Engineer: A glutamate sits in a loop of the target, a DUF4262 domain-containing protein from Deinococcus, with the strands of a 75-residue minibinder gathered around it.

Target: MAPPLHPSLQKVLANVEQFGWHVVMVPADAEGPGFAYTIGLTATYGHPELLIFGLPLPTMHAVLNVAGKLVRDGQRFQVGTRSDAILEGAEVLFGTIRDLYQDEYLGQAQRFSGQRRVAALQLIWPNRAGQFPGLETPVDPDIQPLLDR

Starting binder: EIIVRSDNQKLSLVNRGGRMKVRLFEWGPYDLEDFPRFLKALKKAAERDPELREVFPGFDFDDPDYYFPRRRRRR

The two are predicted to dock like this:
């Protein structure tokens, strides 16, 4: 009998099997803003994982689940996609996650897949005026860093 | 519209044509210390509202380790 998996990994496996994906949430701390990401969109639907920064944990969880249900229903997102299907009254933008960020932000997804490199997109949300960091406004790394740079 | 609220945290969801969307910018500052009370409020709301429950499938409201991997683990 193999030793049991770490409890968090066991829950990830159960969620991916039962619901298609799992959401990891990491609170903000002295090293950076809070963030969340999916595990299982790749295994279940052949879609990159999704990662988001800088909102309250339950809000980030809800955003990723809304996006995940769209993927489950056949929606595909890629770098450069803008979508009005996730937020009420605003679009989101999907951006590149450079490989150098894999270990820092996608560690549990790496453990789940057994691969150091995980296909993933950053879901980027706009300010109240609908403007995106790194396009219309400066990037605020204490809220929403961009992982394409 | 579904609103789940604790002292300093608020989740706002809107049903558009049978799909839930998230409404931003209708909450106060994030407060990690309030998070356990928020989870309790969310659990109660999800027990009463199937549309909200569908937003959080398989979510374990009673297992805080599920929410709080330490940042060192992601490194």

Analyst: That is target E88. All structures here are computed, and each swap's effect is inferred from a prediction of the interface, not measured.

Engineer: What does K21H do? Binder K21 lies along target A85 through E88 and hydrogen-bonds to the D84 backbone.

Analyst: It is predicted to be neutral. Histidine keeps the packing without the hydrogen bond, so that bond seems dispensable. K21 stays.

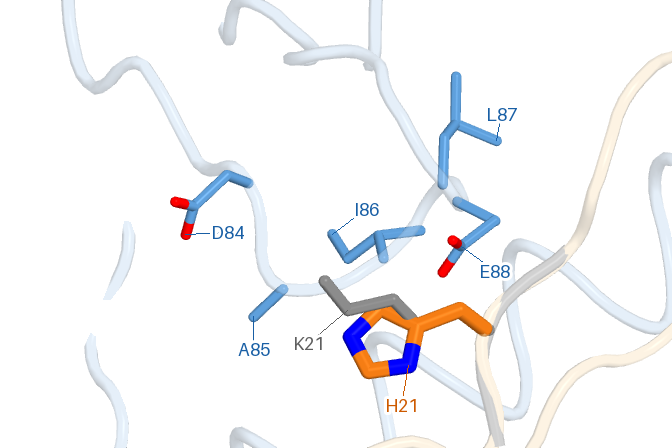
K21H beside target D84 through E88, with the old side chain gray, the new one orange and the target blue. Each close-up shows one of several predicted models, with close polar atoms joined by dashes; a bond that most other predictions lack is treated as absent in the text.

Engineer: And R23A, where the arginine rests against target E88?

Analyst: Predicted binding is about the same, so we keep R23. Alanine hardly reaches E88, but binder R16 and K21 probably cover it well enough.

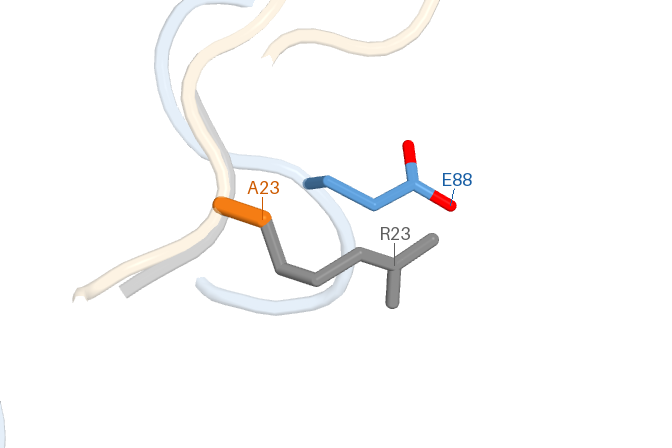
R23A beside target E88.

Engineer: In V14K/W27D, the valine touches target E88, and the tryptophan L55 and P56.

Analyst: Little changes in predicted binding, and neither swap is kept. Lysine still meets E88, while aspartate has no lasting contact. The binder shifts and forms hydrogen bonds elsewhere, which may compensate.

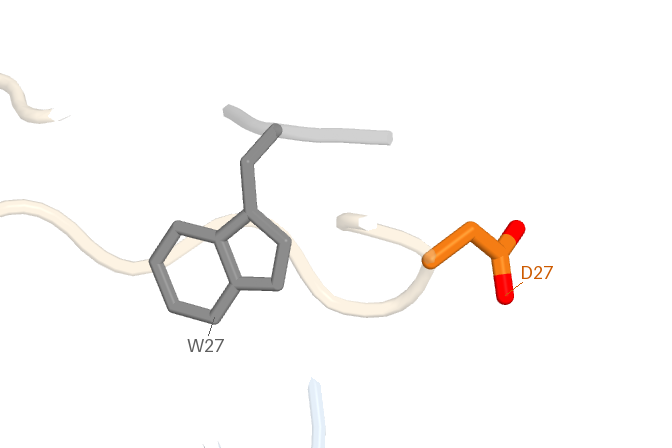
W27D, with the old binder overlaid on the new pose and no target residue near enough to draw.

Engineer: What about F38N? This ring in the binder's first helix lies against target P58.

Analyst: That is predicted to be deleterious. Asparagine only grazes P58, and several other contacts rearrange. Proline's nonpolar ring likely prefers a broad hydrophobic partner to a small amide.

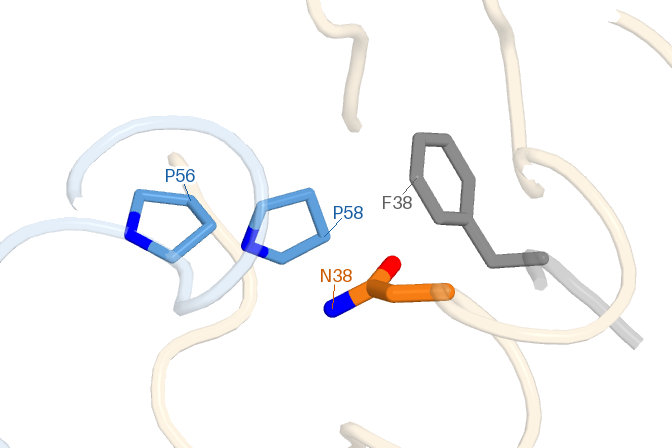
F38N near target P56 and P58.

Engineer: Take R19N/L32P. The arginine touches target L70 and forms a salt bridge with D73, and the leucine touches P27.

Analyst: Predicted binding is stronger, making this the current lead. Neither new residue holds a contact, but the pose shifts, bringing binder F68 to target V24 and binder R70 into a salt bridge with target D29. The repositioning may explain the gain, though neither swap can be credited alone.

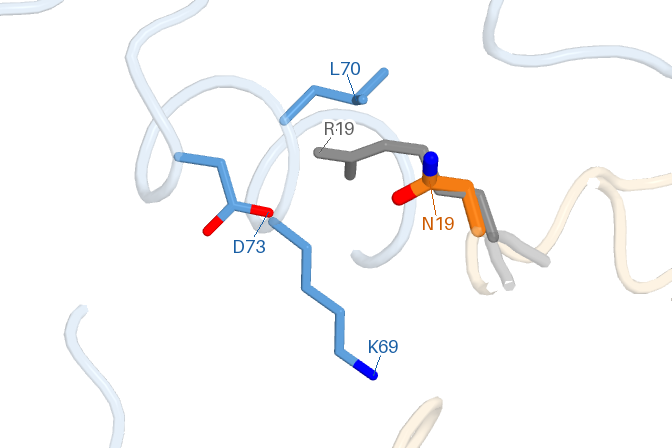
R19N near target K69, L70 and D73.

Engineer: From there, Q9E/E26L? The glutamine brushes target P56 and P58, and the glutamate pairs with R128.

Analyst: This design has weaker predicted binding. E9 packs on P56 and L26 on R128, but leucine cannot form the salt bridge, and binder W27 leaves target L55 and P56. Either loss could matter.

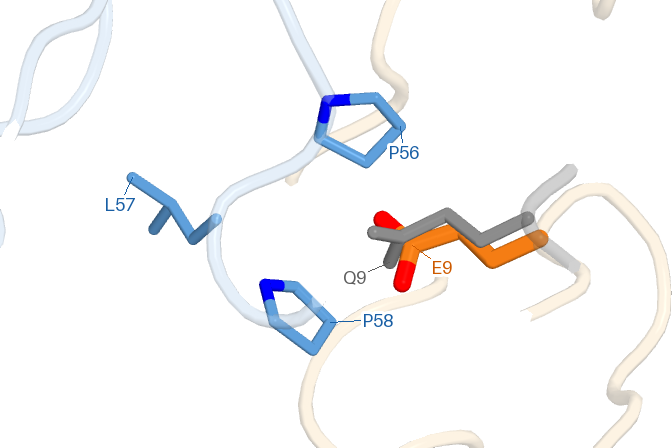
Q9E beside target P56, L57 and P58.

Engineer: F38A/V55M changes the ring on target P58, plus a valine that touches A62 and hydrogen-bonds through backbone to N65.

Analyst: It is predicted to be strongly deleterious. Alanine scarcely reaches P58, and methionine keeps the hydrogen bond but leaves A62. Thinner packing at two spots on one target helix is a plausible cause.

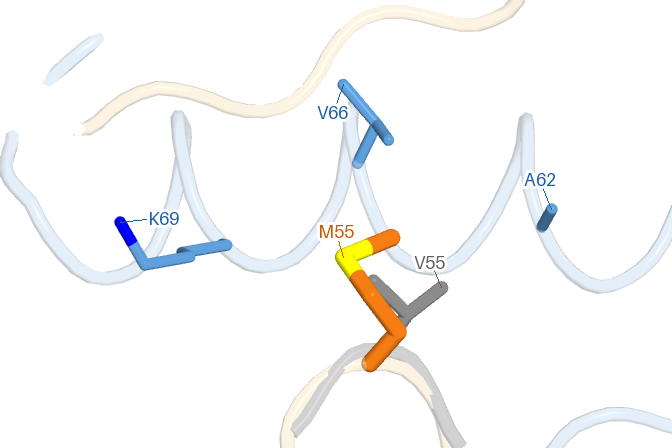
V55M near target A62, V66 and K69.

Engineer: How about F38R/F56L/R71E? F38 covers target P58, F56 lies on H61 and A62, and R71 skims E31 and E104.

Analyst: Predicted binding is far weaker. R38 finds no steady partner and L56 only brushes target N65. E71 gains a salt bridge with target R111, apparently too little to offset the lost aromatic packing.

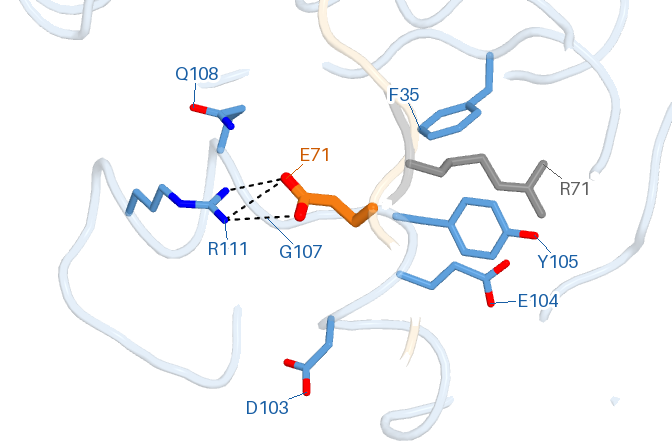
R71E near target F35, E104, Q108 and R111.

Engineer: M20F alters a strand residue that just grazes target V66 and A85.

Analyst: The swap is predicted to be deleterious. Phenylalanine grazes the same pair, so local contacts don't explain it. Elsewhere, binder R70 loses its salt bridge with target D29.

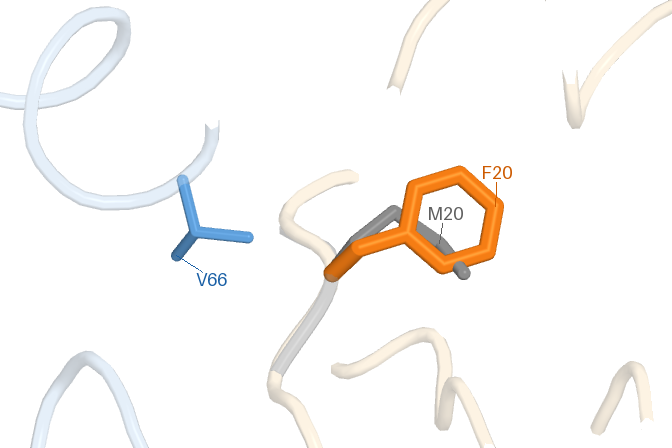
M20F near target V66.

Engineer: And Y30P, at a loop tyrosine resting on target P27?

Analyst: Weaker binding is predicted. Proline makes no lasting contact, the pose moves, and binder L11 and F68 leave target T59 and V24. Its constrained backbone may reshape the loop.

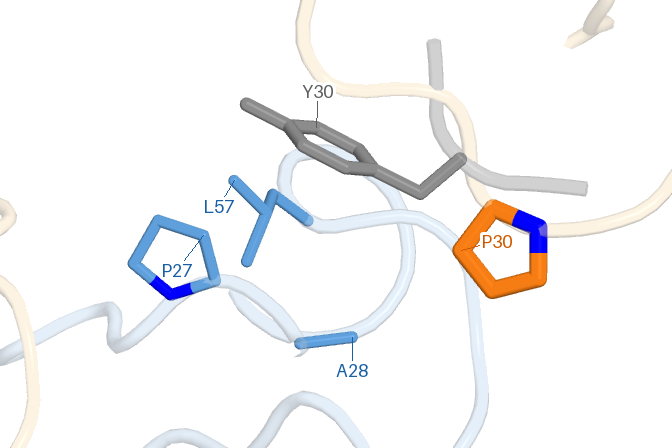
Y30P near target P27, A28 and L57.

Engineer: R74K is in the binder's tail, where this arginine has no steady partner in the current lead.

Analyst: It comes out neutral in the prediction and is not kept. Lysine is equally unattached and carries the same charge.

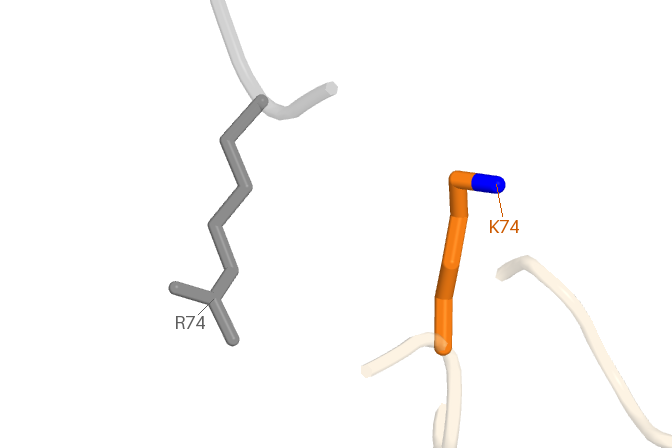
R74K, with the old binder overlaid on the new pose and no target residue within drawing range.

Engineer: What of L11F/V22D? L11 touches target T59. V22 sits against A62 and V63, with backbone hydrogen bonds to I86 and E88.

Analyst: Predicted binding is much weaker, and the binder cannot be placed reliably, so the new contacts are unknown. A charge against that nonpolar patch could be costly, but the bulkier F11 may also be responsible.

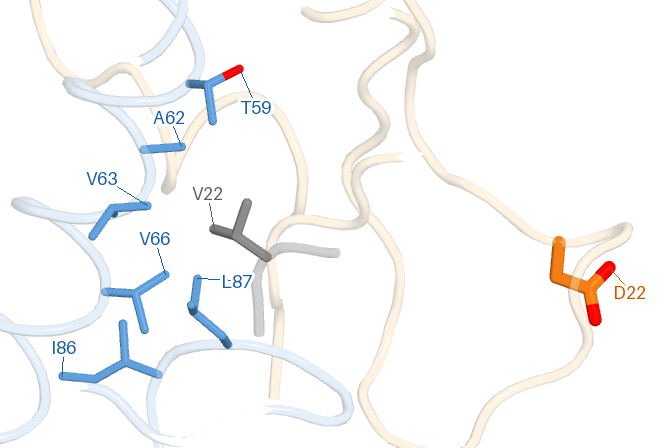
V22D overlaid on the earlier pose, near target A62, V63, I86 and L87.

Engineer: Consider K21R/W27K. The lysine runs along target D84 through E88, and the tryptophan now touches L55, P56 and W125.

Analyst: The pair is predicted to be deleterious. R21 keeps lysine's contacts and adds a salt bridge with E88, while K27 detaches and binder E26 loses its salt bridge with target R128. Losing the ring may contribute, though the design with W27D tolerated that.

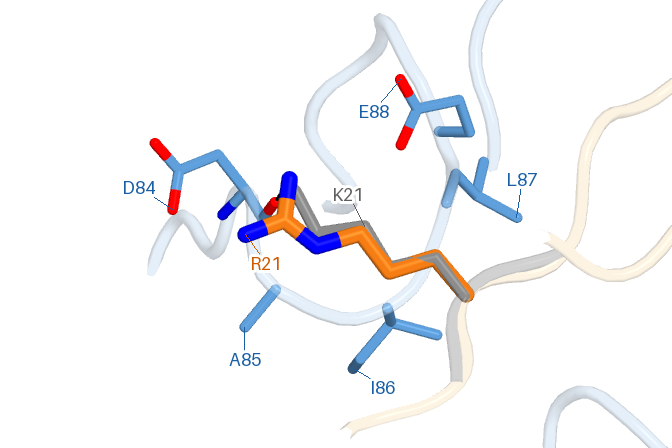
K21R beside target D84 through E88.

Engineer: What does F56M do alone, given that ring's place on target H61 and A62?

Analyst: It weakens predicted binding. Methionine holds only H61, and neighboring binder V55 also leaves A62, so poorer coverage of this helix is the likely cost.

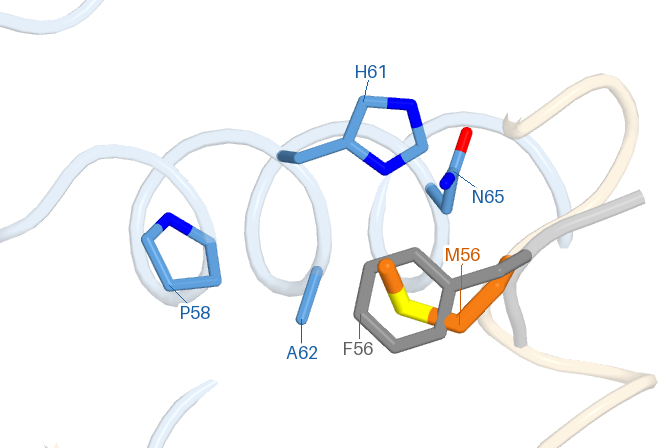
F56M near target P58, H61, A62 and N65.

Engineer: And P57Q? That loop proline touches target F19.

Analyst: It is predicted to be beneficial and joins the current lead. Glutamine keeps F19 and adds a backbone hydrogen bond with target N65. The pose shifts, giving binder E54 a salt bridge with target R72 and bringing binder F56 onto P58. Removing proline's constraint may let this segment settle against the helix.

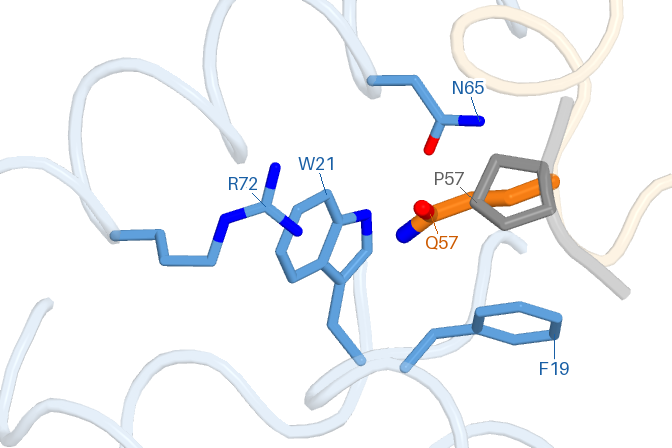
P57Q near target F19, W21, N65 and R72.

Engineer: Then P36R/D49N/F56M? The first two have no steady contacts, and F56 now touches target P58, H61 and A62.

Analyst: Stronger binding is predicted, and all three enter the current lead. R36 and N49 remain unattached. M56 covers P58 and A62, while binder V55 gains V66 and binder F59 gains P58. Methionine may suit the shifted pose better than the earlier one, or the other swaps may supply the gain.

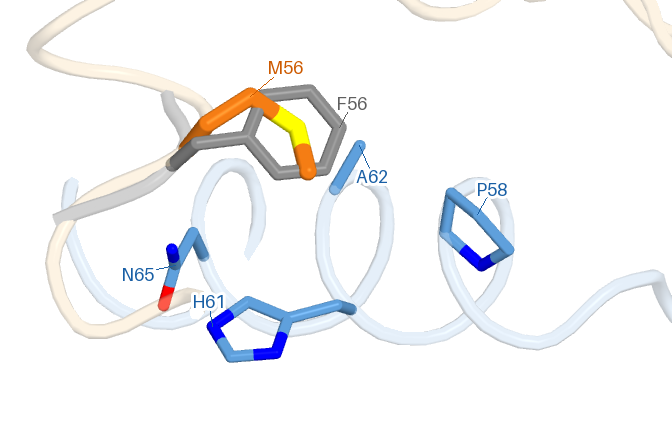
F56M beside target P58, H61, A62 and N65.

Engineer: How does V22A/F38M fare? V22 packs on target A62 and V63 and pairs its backbone with I86 and E88, while F38 covers P58.

Analyst: The pair is predicted to be neutral and is not kept. Alanine gives up the packing but preserves the backbone bonds, and methionine still covers P58 as the pose shifts. Those surviving contacts may be enough.

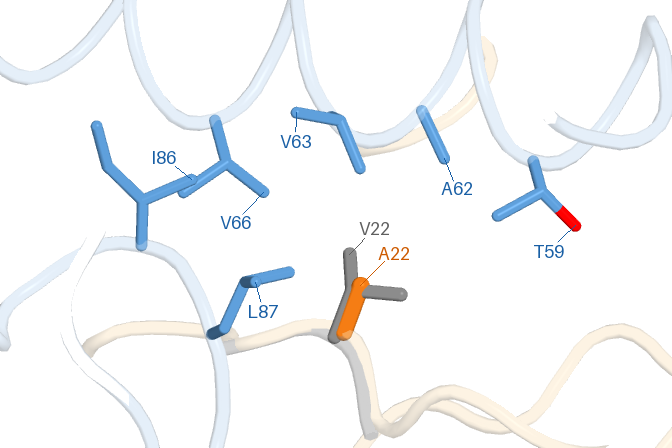
V22A near target A62, V63, I86 and L87.

Engineer: Which design is best overall?

Analyst: The one carrying R19N/L32P/P36R/D49N/F56M/P57Q. Its predicted binding is far stronger than the start's, and its interface is modelled with confidence.

Final binder: EIIVRSDNQKLSLVNRGGNMKVRLFEWGPYDPEDFRRFLKALKKAAERNPELREVMQGFDFDDPDYYFPRRRRRR

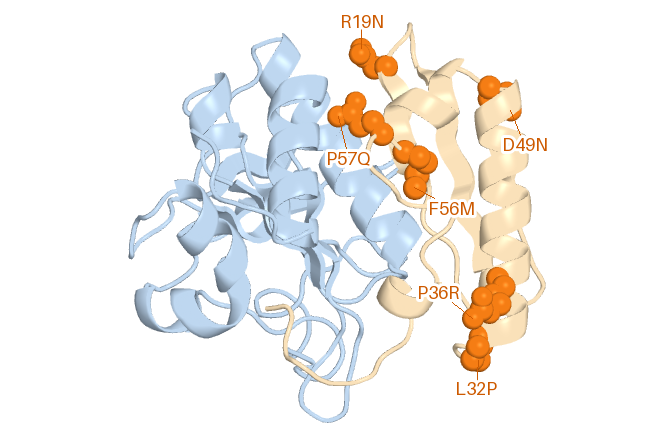
The whole final complex, target pale blue and binder pale orange, with side chains that differ from the start as orange spheres.

Engineer: So what does this target want?

Analyst: The predictions favor nonpolar cover on the target helix around P58 and A62. Binder position 38 suits phenylalanine, with methionine tolerated in one combination. Valine at 55 and phenylalanine or methionine at 56, depending on context, extend that cover. At 57, glutamine is favored over proline and hydrogen-bonds to the same helix.

They also favor a small, uncharged residue at binder 22, its backbone paired with target I86 and E88. Binder L24 and W27 cover the patch around target L55, and salt bridges, such as binder E26 with target R128, line the edges. Positions 21, 23 and 74 tolerate some change.

The predictions argue against tiny or polar residues at 38, phenylalanine at 20, proline at 30 and possibly aspartate at 22, and against trading nonpolar packing for an extra salt bridge.